Nanobody replacements against a DUF669 domain-containing protein

The most distinctive feature of this site is an aspartate at the very end of the target chain, an exposed negative charge beside a mostly greasy patch. The target is a DUF669 domain-containing protein from Vibrionaceae, and the binder is a nanobody. Every structure here, and every rise, fall or lack of change in binding, is a computational estimate, not a measurement.

Target: MSQKVEKENEVDLFTIVKEGQSPKLSPKSESFLEYQIAYKEDDQEFYIRVSKNSSSGLFSNSWVRLEAIFALLDDQVGKTLKSTALKPVITGGSSNSSGFLAAILRTISILDPVPDNVFLHQVSERYEVVKTELRALASNPD
Starting nanobody: QVQLVESGGGLVQAEGSLRLSCLVSGDIPIFYSLGWYRQAPGKQREFVARILSESNKKYADSVRGRFTISKDNSKKTLYLQMGSLQPEDTAVYYCRLGKTESYWGQGTQVTVSS

This is the structural model for those sequences.
């Protein structure tokens, strides 16, 4: 049996709270990314990852803790940053991992572009609102 | 700033089926919950179902196994497939977008005749 029978006995620690598609940073690219945001019951934290690259290029599908991203970005409010500023929160990954993460952070309004340069980022004007919206997903009841 | 419009209600015989739709438009939050509530005459509005993702759905015990919530992100539409309908399911059904703030639709009437 090649199915994940052994995995049926494991508790799934990640439950998806949002998923979607994101354009890549390059305006010339016609390929896209899919992303997932999940809640990990074990540590009661939210995580984000790239779940698909529609091209054949390499990507990492490792989970990145969202509060680690927030801790990094809280010090960057009002500043310009390159995608590579995200490398400290990424464990492992391909050479494209920080650019892919930056693209999806734009899609979910954590980052905004800097005018006239699609590869530079700034913390979004909606950053605090979006953090509040995300954290509200952990609350019960609905 | 967020608009929710329900449709698909109507009169149906017991054991019948209906599919409700809710079109979501406006300045939609990035993170939110979508769900259905209902209110029968003389009763309080009650939870029916909500969806965060296709793998993260919740149902009231009274509808579990009979109703299915789903969404189509490309159409910005929330659905409620209602099967095995009973007279007790007669109510105005409301679409809700919530968590930090709650937005409600105008409601759609579902009437189940015996």
């Amino acid at each position: 049996m090649s199915q994940k029978v052994e995995k049926e006995n494991e508790v799934d620690l990640f439950t998806i709270v949002k998923e979607g598609q994101s354009p890549k940073l390059s305006p010339k690219s016609e390929s896209f990314l899919e992303y997932q945001i999940a809640y990990k019951e074990d540590d009661q934290e939210f995580y984000i990852r790239v779940s698909k690259n529609s091209s054949s290029g390499l990507f990492s599908n490792s989970w990145v803790r969202l509060e680690a991203i927030f801790a990094l970005l809280d010090d960057q409010v009002g500043k310009t940053l390159k995608s590579t500023a995200l490398k400290p929160v990424i464990t492992g990954g391909s050479s494209n991992s920080s650019g892919f993460l930056a693209a999806i952070l734009r899609t979910i309004s954590i980052l905004d572009p800097v005018p006239d340069n699609v590869f530079l980022h700034q913390v979004s004007e909606r950053y605090e609102v979006v953090k509040t919206e995300l954290r509200a997903l952990a609350s019960n009841p609905d | 700033q967020v608009q929710l419009v329900e449709s698909g209600g109507g009169l149906v015989q017991a054991e019948g089926s209906l599919r409700l739709s809710c079109l979501v438009s406006g300045d939609i939050p990035i993170f939110y919950s979508l769900g259905w509530y209902r209110q029968a005459p003389g009763k309080q509005r009650e939870f029916v179902a909500r969806i965060l993702s296709e793998s993260n759905k919740k149902y009231a015990d009274s509808v579990r196994g009979r109703f299915t919530i789903s969404k189509d992100n490309s159409k910005k539409t929330l659905y409620l497939q209602m099967g095995s309908l009973q007279p007790e399911d007669t109510a105005v059904y409301y679409c809700r977008l919530g968590k930090t703030e709650s937005y409600w639709g105008q409601g759609t009437q579902v009437t189940v005749s015996s």

Residues are numbered sequentially along each chain, not by an antibody scheme. The aspartate is Asp142 of the target. In the starting model it met three binder residues: Ser33 in CDR1 by a hydrogen bond, Arg50 in CDR2 by packing, and Lys99 in CDR3 by a salt bridge. CDR1 also lay along target helix residues such as Val130 and Glu133, while CDR2 met the strand from Thr15 to Lys18. Each design below changed the parent sequence, meaning the best one so far, and a replacement was kept only if predicted binding improved.

1. Design 1 carried F31G, in CDR1. By the model, it was far less likely to bind than the parent sequence. Phe31 had packed on the target's Lys18, Ile37, Val130, Glu133, Leu134 and Leu137, and its backbone hydrogen-bonded to Glu133. No reliable placement was found for the variant. Glycine has no side chain to fill that greasy space, which probably explains the loss.

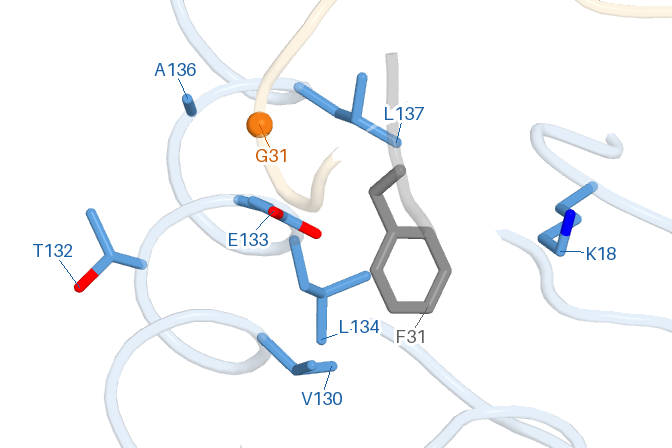
F31G laid onto the earlier pose, with the old side chain gray, the new residue orange and target residues including Lys18, Val130, Glu133 and Leu137 blue. Only one of the repeated predictions is pictured each time, with dashes for its possible hydrogen bonds; the text follows the consensus of the predictions, so the two can differ.

2. Design 2 joined L52I in CDR2 with T100Y in CDR3. The modelled interface deteriorated badly, and the parent sequence stayed as it was. Leu52 had packed on the target's Val17, and Thr100 on Thr132 and Glu133. Isoleucine is close to leucine in size and greasiness, whereas tyrosine is much larger than threonine, so crowding at position 100 is a possible cause. The pair was not separated, and the model gave no dependable new contacts.

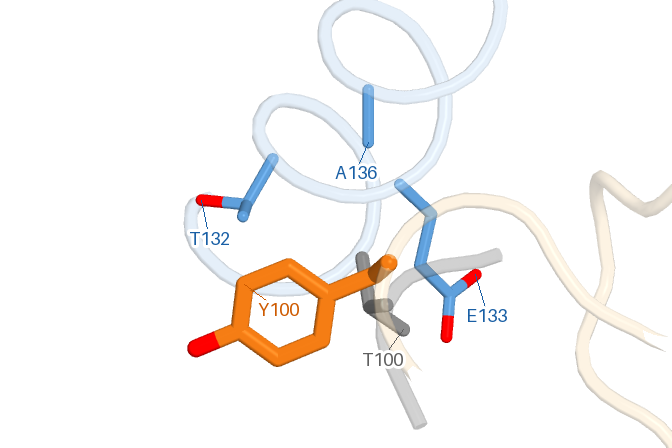
T100Y beside the target's Thr132, Glu133 and Ala136.

3. Design 3 combined K99F and T100S, neighbors in CDR3. Predicted binding was far weaker, so neither was kept. Lys99 had packed on the target's Ala136 and Leu137, hydrogen-bonded to the backbone of Ser139 and formed the salt bridge with Asp142; Thr100 had packed on Thr132 and Glu133. Phenylalanine put a stiff aromatic ring where a flexible chain had been, which may have fitted poorly. The binder's position became uncertain, and the two effects cannot be told apart.

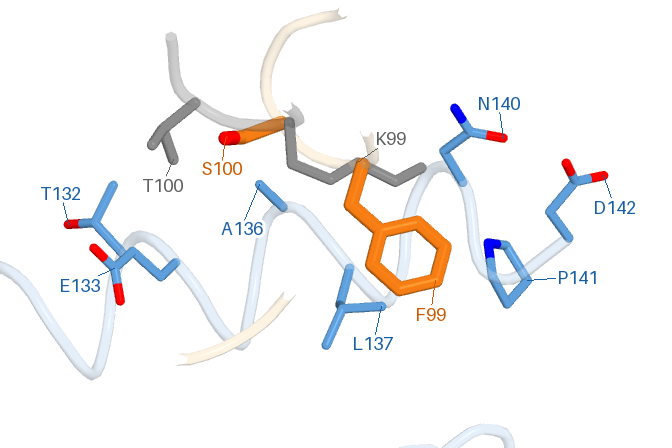
K99F and T100S near the target's Glu133, Ala136, Leu137 and Asp142.

4. Design 4 paired I30L with S33K, both in CDR1. It was predicted to bind much worse than the parent sequence. Ile30 had packed on the target's Ile108, Ser109 and Val130, with backbone hydrogen bonds to Lys18 and Glu133, and Ser33 had hydrogen-bonded to Asp142. A lysine might seem suited to an aspartate, but it is far bulkier than serine, and that may have mattered more. With no trustworthy pose and no single variant, this remains a guess.

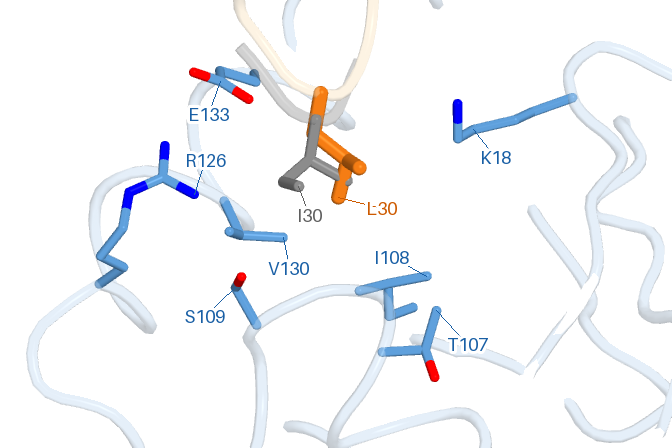
I30L near the target's Lys18, Ile108, Ser109, Val130 and Glu133.

5. Design 5 brought together F31D in CDR1 and L52F in CDR2. The model rated it far less likely to bind, and the parent sequence was retained. Phe31 had filled the greasy space between the target's Ile37, Val130, Leu134 and Leu137, and Leu52 had rested on Val17. Aspartate is small and charged, a poor match for those neighbors and for nearby Glu133, which is also negative. The larger ring at position 52 may have contributed too, but the model offered no firm placement to show it.

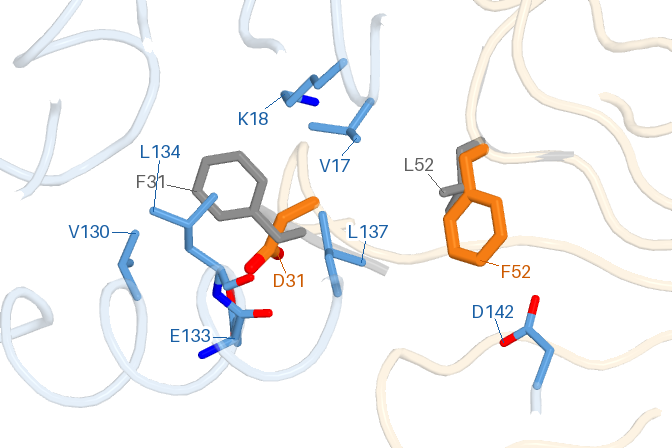
F31D and L52F laid onto the earlier pose, near the target's Val17, Val130, Glu133, Leu134 and Leu137.

6. Design 6 carried R50K alone, in CDR2. Despite being a conservative swap, it left the modelled interface far worse. Arg50 had packed on the target's Asp142. Lysine keeps the positive charge but lacks arginine's broad, flat head group, so charge alone may not be enough here. The variant's own contacts could not be modelled with confidence.

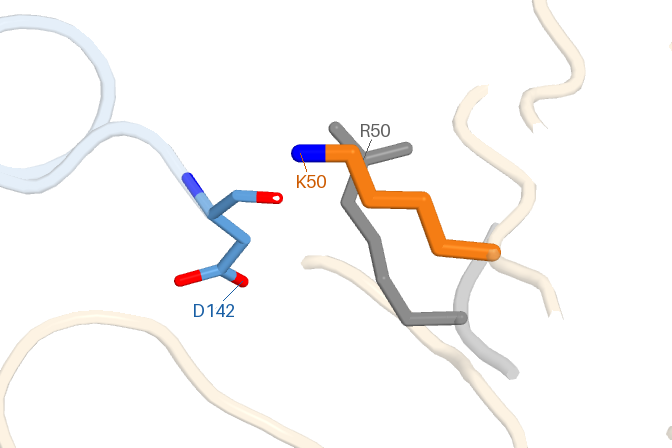
R50K facing the target's Asp142.

7. Design 7 carried I30R, in CDR1. Predicted binding was much weaker than for the parent sequence. The isoleucine had packed on the target's Ile108, Ser109 and Val130. Arginine is long and charged, and probably sat badly among these partly greasy neighbors. Its backbone might still have reached Lys18 and Glu133, but no settled pose emerged to check.

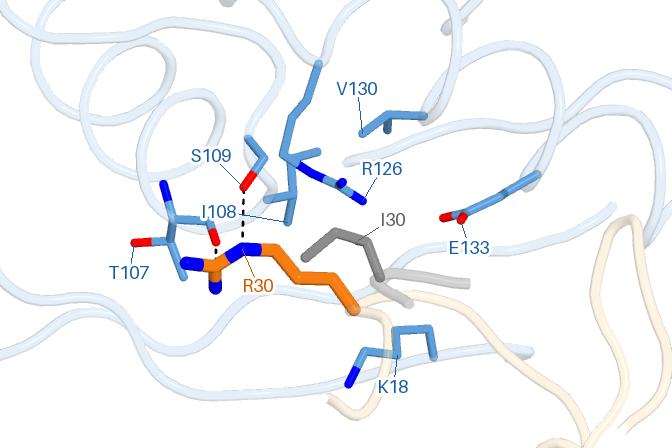
I30R near the target's Lys18, Ile108, Arg126, Val130 and Glu133.

8. Design 8 carried R50G, in CDR2. By the model, it too was far less likely to bind. Glycine removed the whole side chain that had packed on the target's Asp142, and with it the positive charge facing that acid. This loss is the likely reason, although the model could not place the variant well enough to show what replaced the contact.

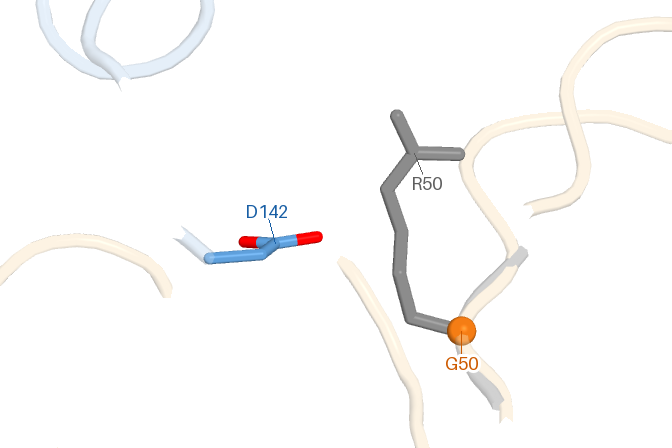
R50G laid onto the earlier pose, facing the target's Asp142.

9. Design 9 joined I30P and S33R in CDR1. It was predicted to bind far worse, and the parent sequence did not change. Ile30 had given the target's Ile108 and Val130 a greasy partner, and Ser33 had hydrogen-bonded to Asp142. Proline is smaller than isoleucine and arginine much larger than serine, so both sites probably lost their fit. Which did more harm is unknown, and the complex was not modelled reliably.

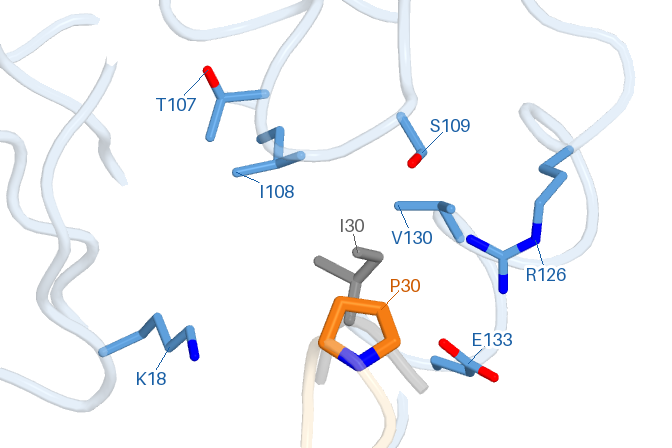
I30P near the target's Lys18, Ile108, Ser109, Val130 and Glu133.

10. Design 10 carried F31Q, in CDR1. The modelled interface deteriorated severely. Glutamine has some length, but it is polar and lacks the aromatic ring that had packed against the target's Ile37, Val130, Leu134 and Leu137. That mismatch is the probable cause. Once more, the new contacts stayed unresolved.

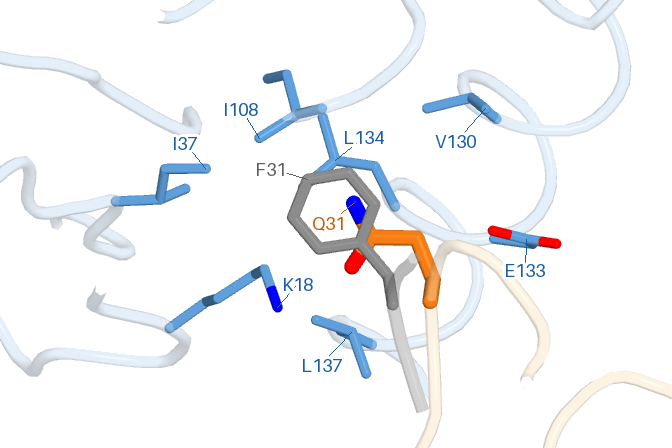
F31Q laid onto the earlier pose, near the target's Ile37, Val130, Glu133, Leu134 and Leu137.

11. Design 11 combined L52I in CDR2 with K99S in CDR3. It was predicted to bind better, and both replacements entered the parent sequence. Ile52 still packed on the target's Val17. Ser99 made only light contact with Glu133 and Ala136, giving up lysine's packing, its hydrogen bond to the backbone of Ser139 and its salt bridge with Asp142. Binder Asn56 newly packed on Thr15, but that hardly accounts for a gain after such losses. The contacts leave the improvement unexplained, and the pair was not split.

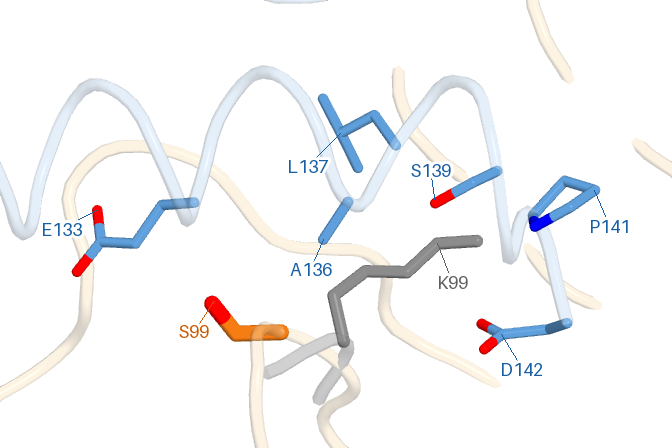
K99S near the target's Glu133, Ala136, Leu137, Ser139 and Asp142.

12. Design 12 paired P29A in CDR1 with N56T in CDR2. Predicted binding was far weaker than for the updated parent sequence, so neither was adopted. Pro29 had packed on the target's Glu133, but Ala29 had no lasting contact. Asn56 had packed on Thr15, while Thr56 only grazed Ile16. The binder shifted in the model, and Phe31 lost its backbone hydrogen bond to Glu133. Both new side chains are smaller, which may have loosened the fit, but their shares cannot be separated.

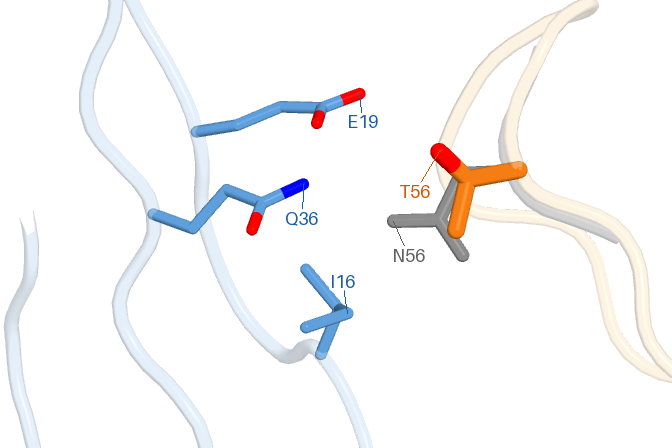
N56T near the target's Ile16, Glu19 and Gln36, with the old binder laid onto the new pose.

13. Design 13 carried S53M, in CDR2. The model judged it less likely to bind, a plain loss rather than a severe one. Ser53 had packed on the target's Ile16 and hydrogen-bonded to its backbone; Met53 packed on Val17, Lys18 and Leu137 instead. Ser33 gained a hydrogen bond to the backbone of Pro141, and Ile52 gained packing on Phe46 and Pro141, but Ile30 lost its packing on Lys18, Ile108 and Val130. Methionine is larger and less polar than serine, and making room for it may have cost more than it returned.

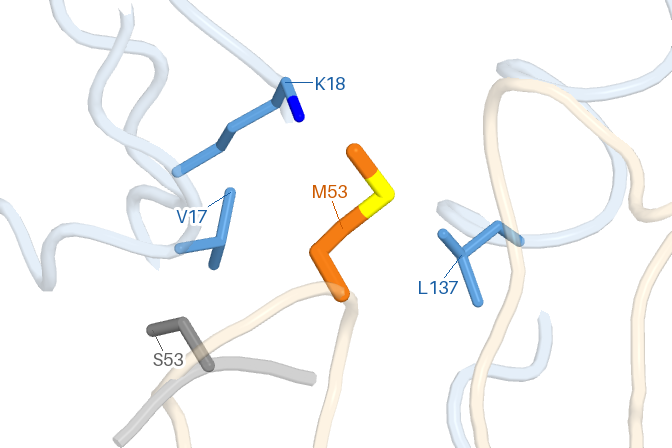
S53M near the target's Val17, Lys18 and Leu137, with the old binder laid onto the new pose.

14. Design 14 carried K57I, in CDR2. The modelled interface improved, and the replacement joined L52I and K99S in the parent sequence. Neither Lys57 nor Ile57 had a steady contact with the target. The swap removed a positive charge and added a greasy side chain, but nothing in the contacts explains why that should help.

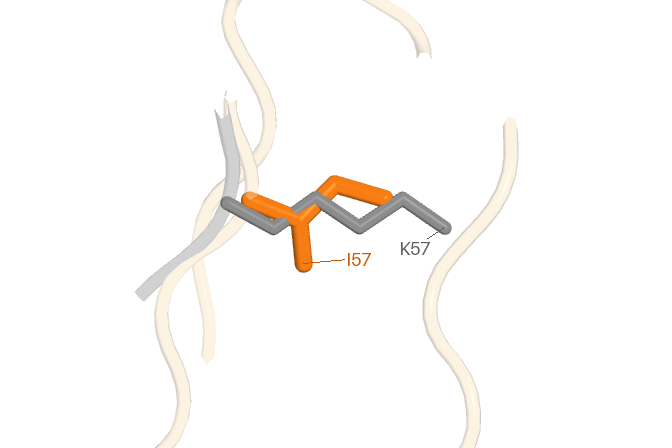
K57I, which lies too far from the target for any of its residues to be drawn.

15. Design 15 joined S33N in CDR1 with I52T in CDR2. It was predicted to bind far worse and was set aside. Ser33 had lightly touched the target's Leu137 and Pro141, and Ile52 had packed on Val17 and Leu137. Threonine is smaller and more polar than isoleucine, so it probably suited those greasy partners less well. The larger asparagine may also have done harm; the two were not tested apart, and no convincing pose was found.

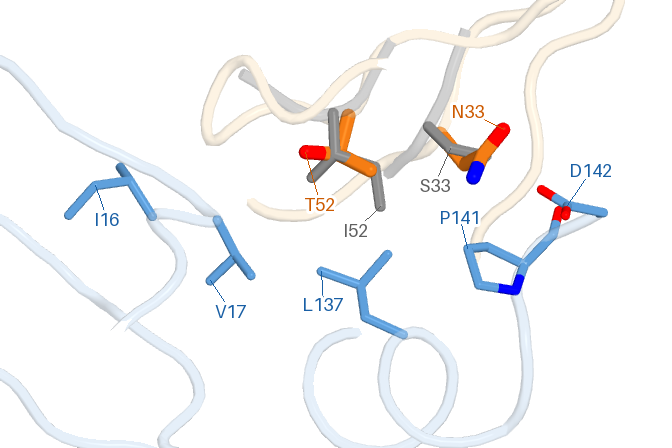
S33N and I52T laid onto the earlier pose, near the target's Val17, Leu137, Pro141 and Asp142.

16. Design 16 carried S99I, in CDR3. By the model, it was far less likely to bind, even though Ile99 packed more fully on the target's Glu133 and Ala136 than Ser99 had. Arg50 gained packing on Asp142, while Tyr37, a framework residue, lost its hydrogen bond to the backbone of Asp142. A bulky, greasy side chain beside the charged Glu133 may be a poor match, and the extra contact did not compensate.

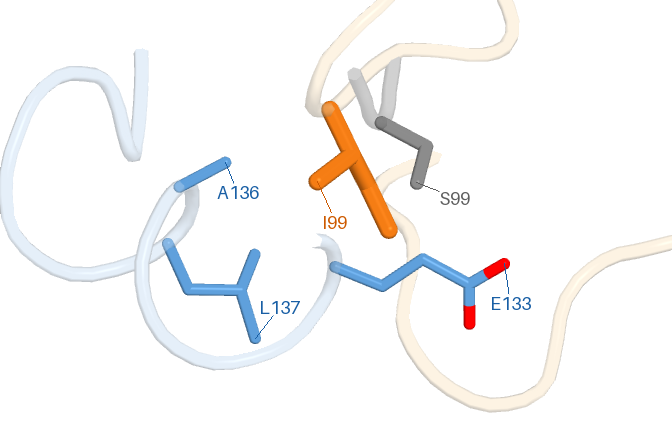
S99I near the target's Glu133, Ala136 and Leu137.

The best design was therefore the parent sequence with L52I+K57I+K99S, predicted to bind far better than the starting nanobody.

Final nanobody: QVQLVESGGGLVQAEGSLRLSCLVSGDIPIFYSLGWYRQAPGKQREFVARIISESNIKYADSVRGRFTISKDNSKKTLYLQMGSLQPEDTAVYYCRLGSTESYWGQGTQVTVSS

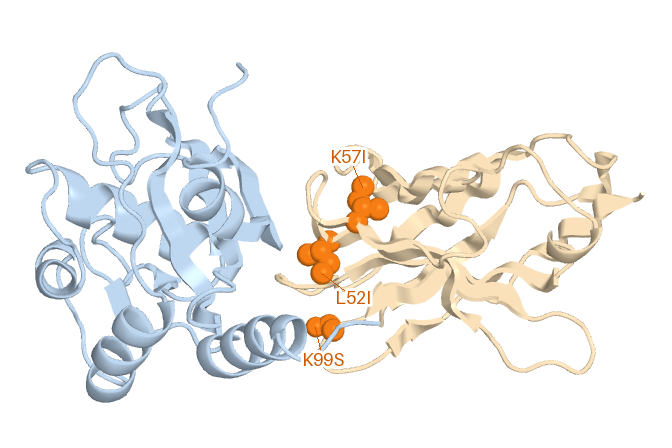
The whole final complex, with the target pale blue, the binder pale orange and the changed side chains as orange spheres.

What this target wants from a binder, as far as the predictions go, is a greasy anchor on its helix, a positive charge at its tail and small polar contacts along its strand. Phe31 is the anchor: glycine and glutamine each failed alone, and aspartate failed in a pair, so the predictions favor a large aromatic there. Ile30 supports it against Ile108 and Val130. Arginine failed there alone, while leucine and proline were tried only in pairs.

At Asp142, the predictions favor arginine at position 50, since neither lysine nor glycine sufficed. In the final model Arg50 and Lys58 both form salt bridges with this aspartate, and Tyr37 hydrogen-bonds to its backbone. Along the strand, Ser53 hydrogen-bonds to the backbone of Ile16, and the larger methionine was predicted to be worse. Asn56 makes a similar bond, though its replacement was tested only alongside P29A. Position 52 appears to want a medium-sized greasy side chain facing Val17; phenylalanine and threonine fared badly there, but only in pairs.

In CDR3, small serine at position 99 is favored over isoleucine, although its original gain came together with L52I. Thr100 and Ser33 are best left alone for now, since every change at either came in a pair that failed. Isoleucine at position 57 is favored for reasons the contacts do not show. Above all, the predictions advise against polar or missing side chains at position 31, against losing the arginine at position 50, and against assuming that more contact means stronger binding.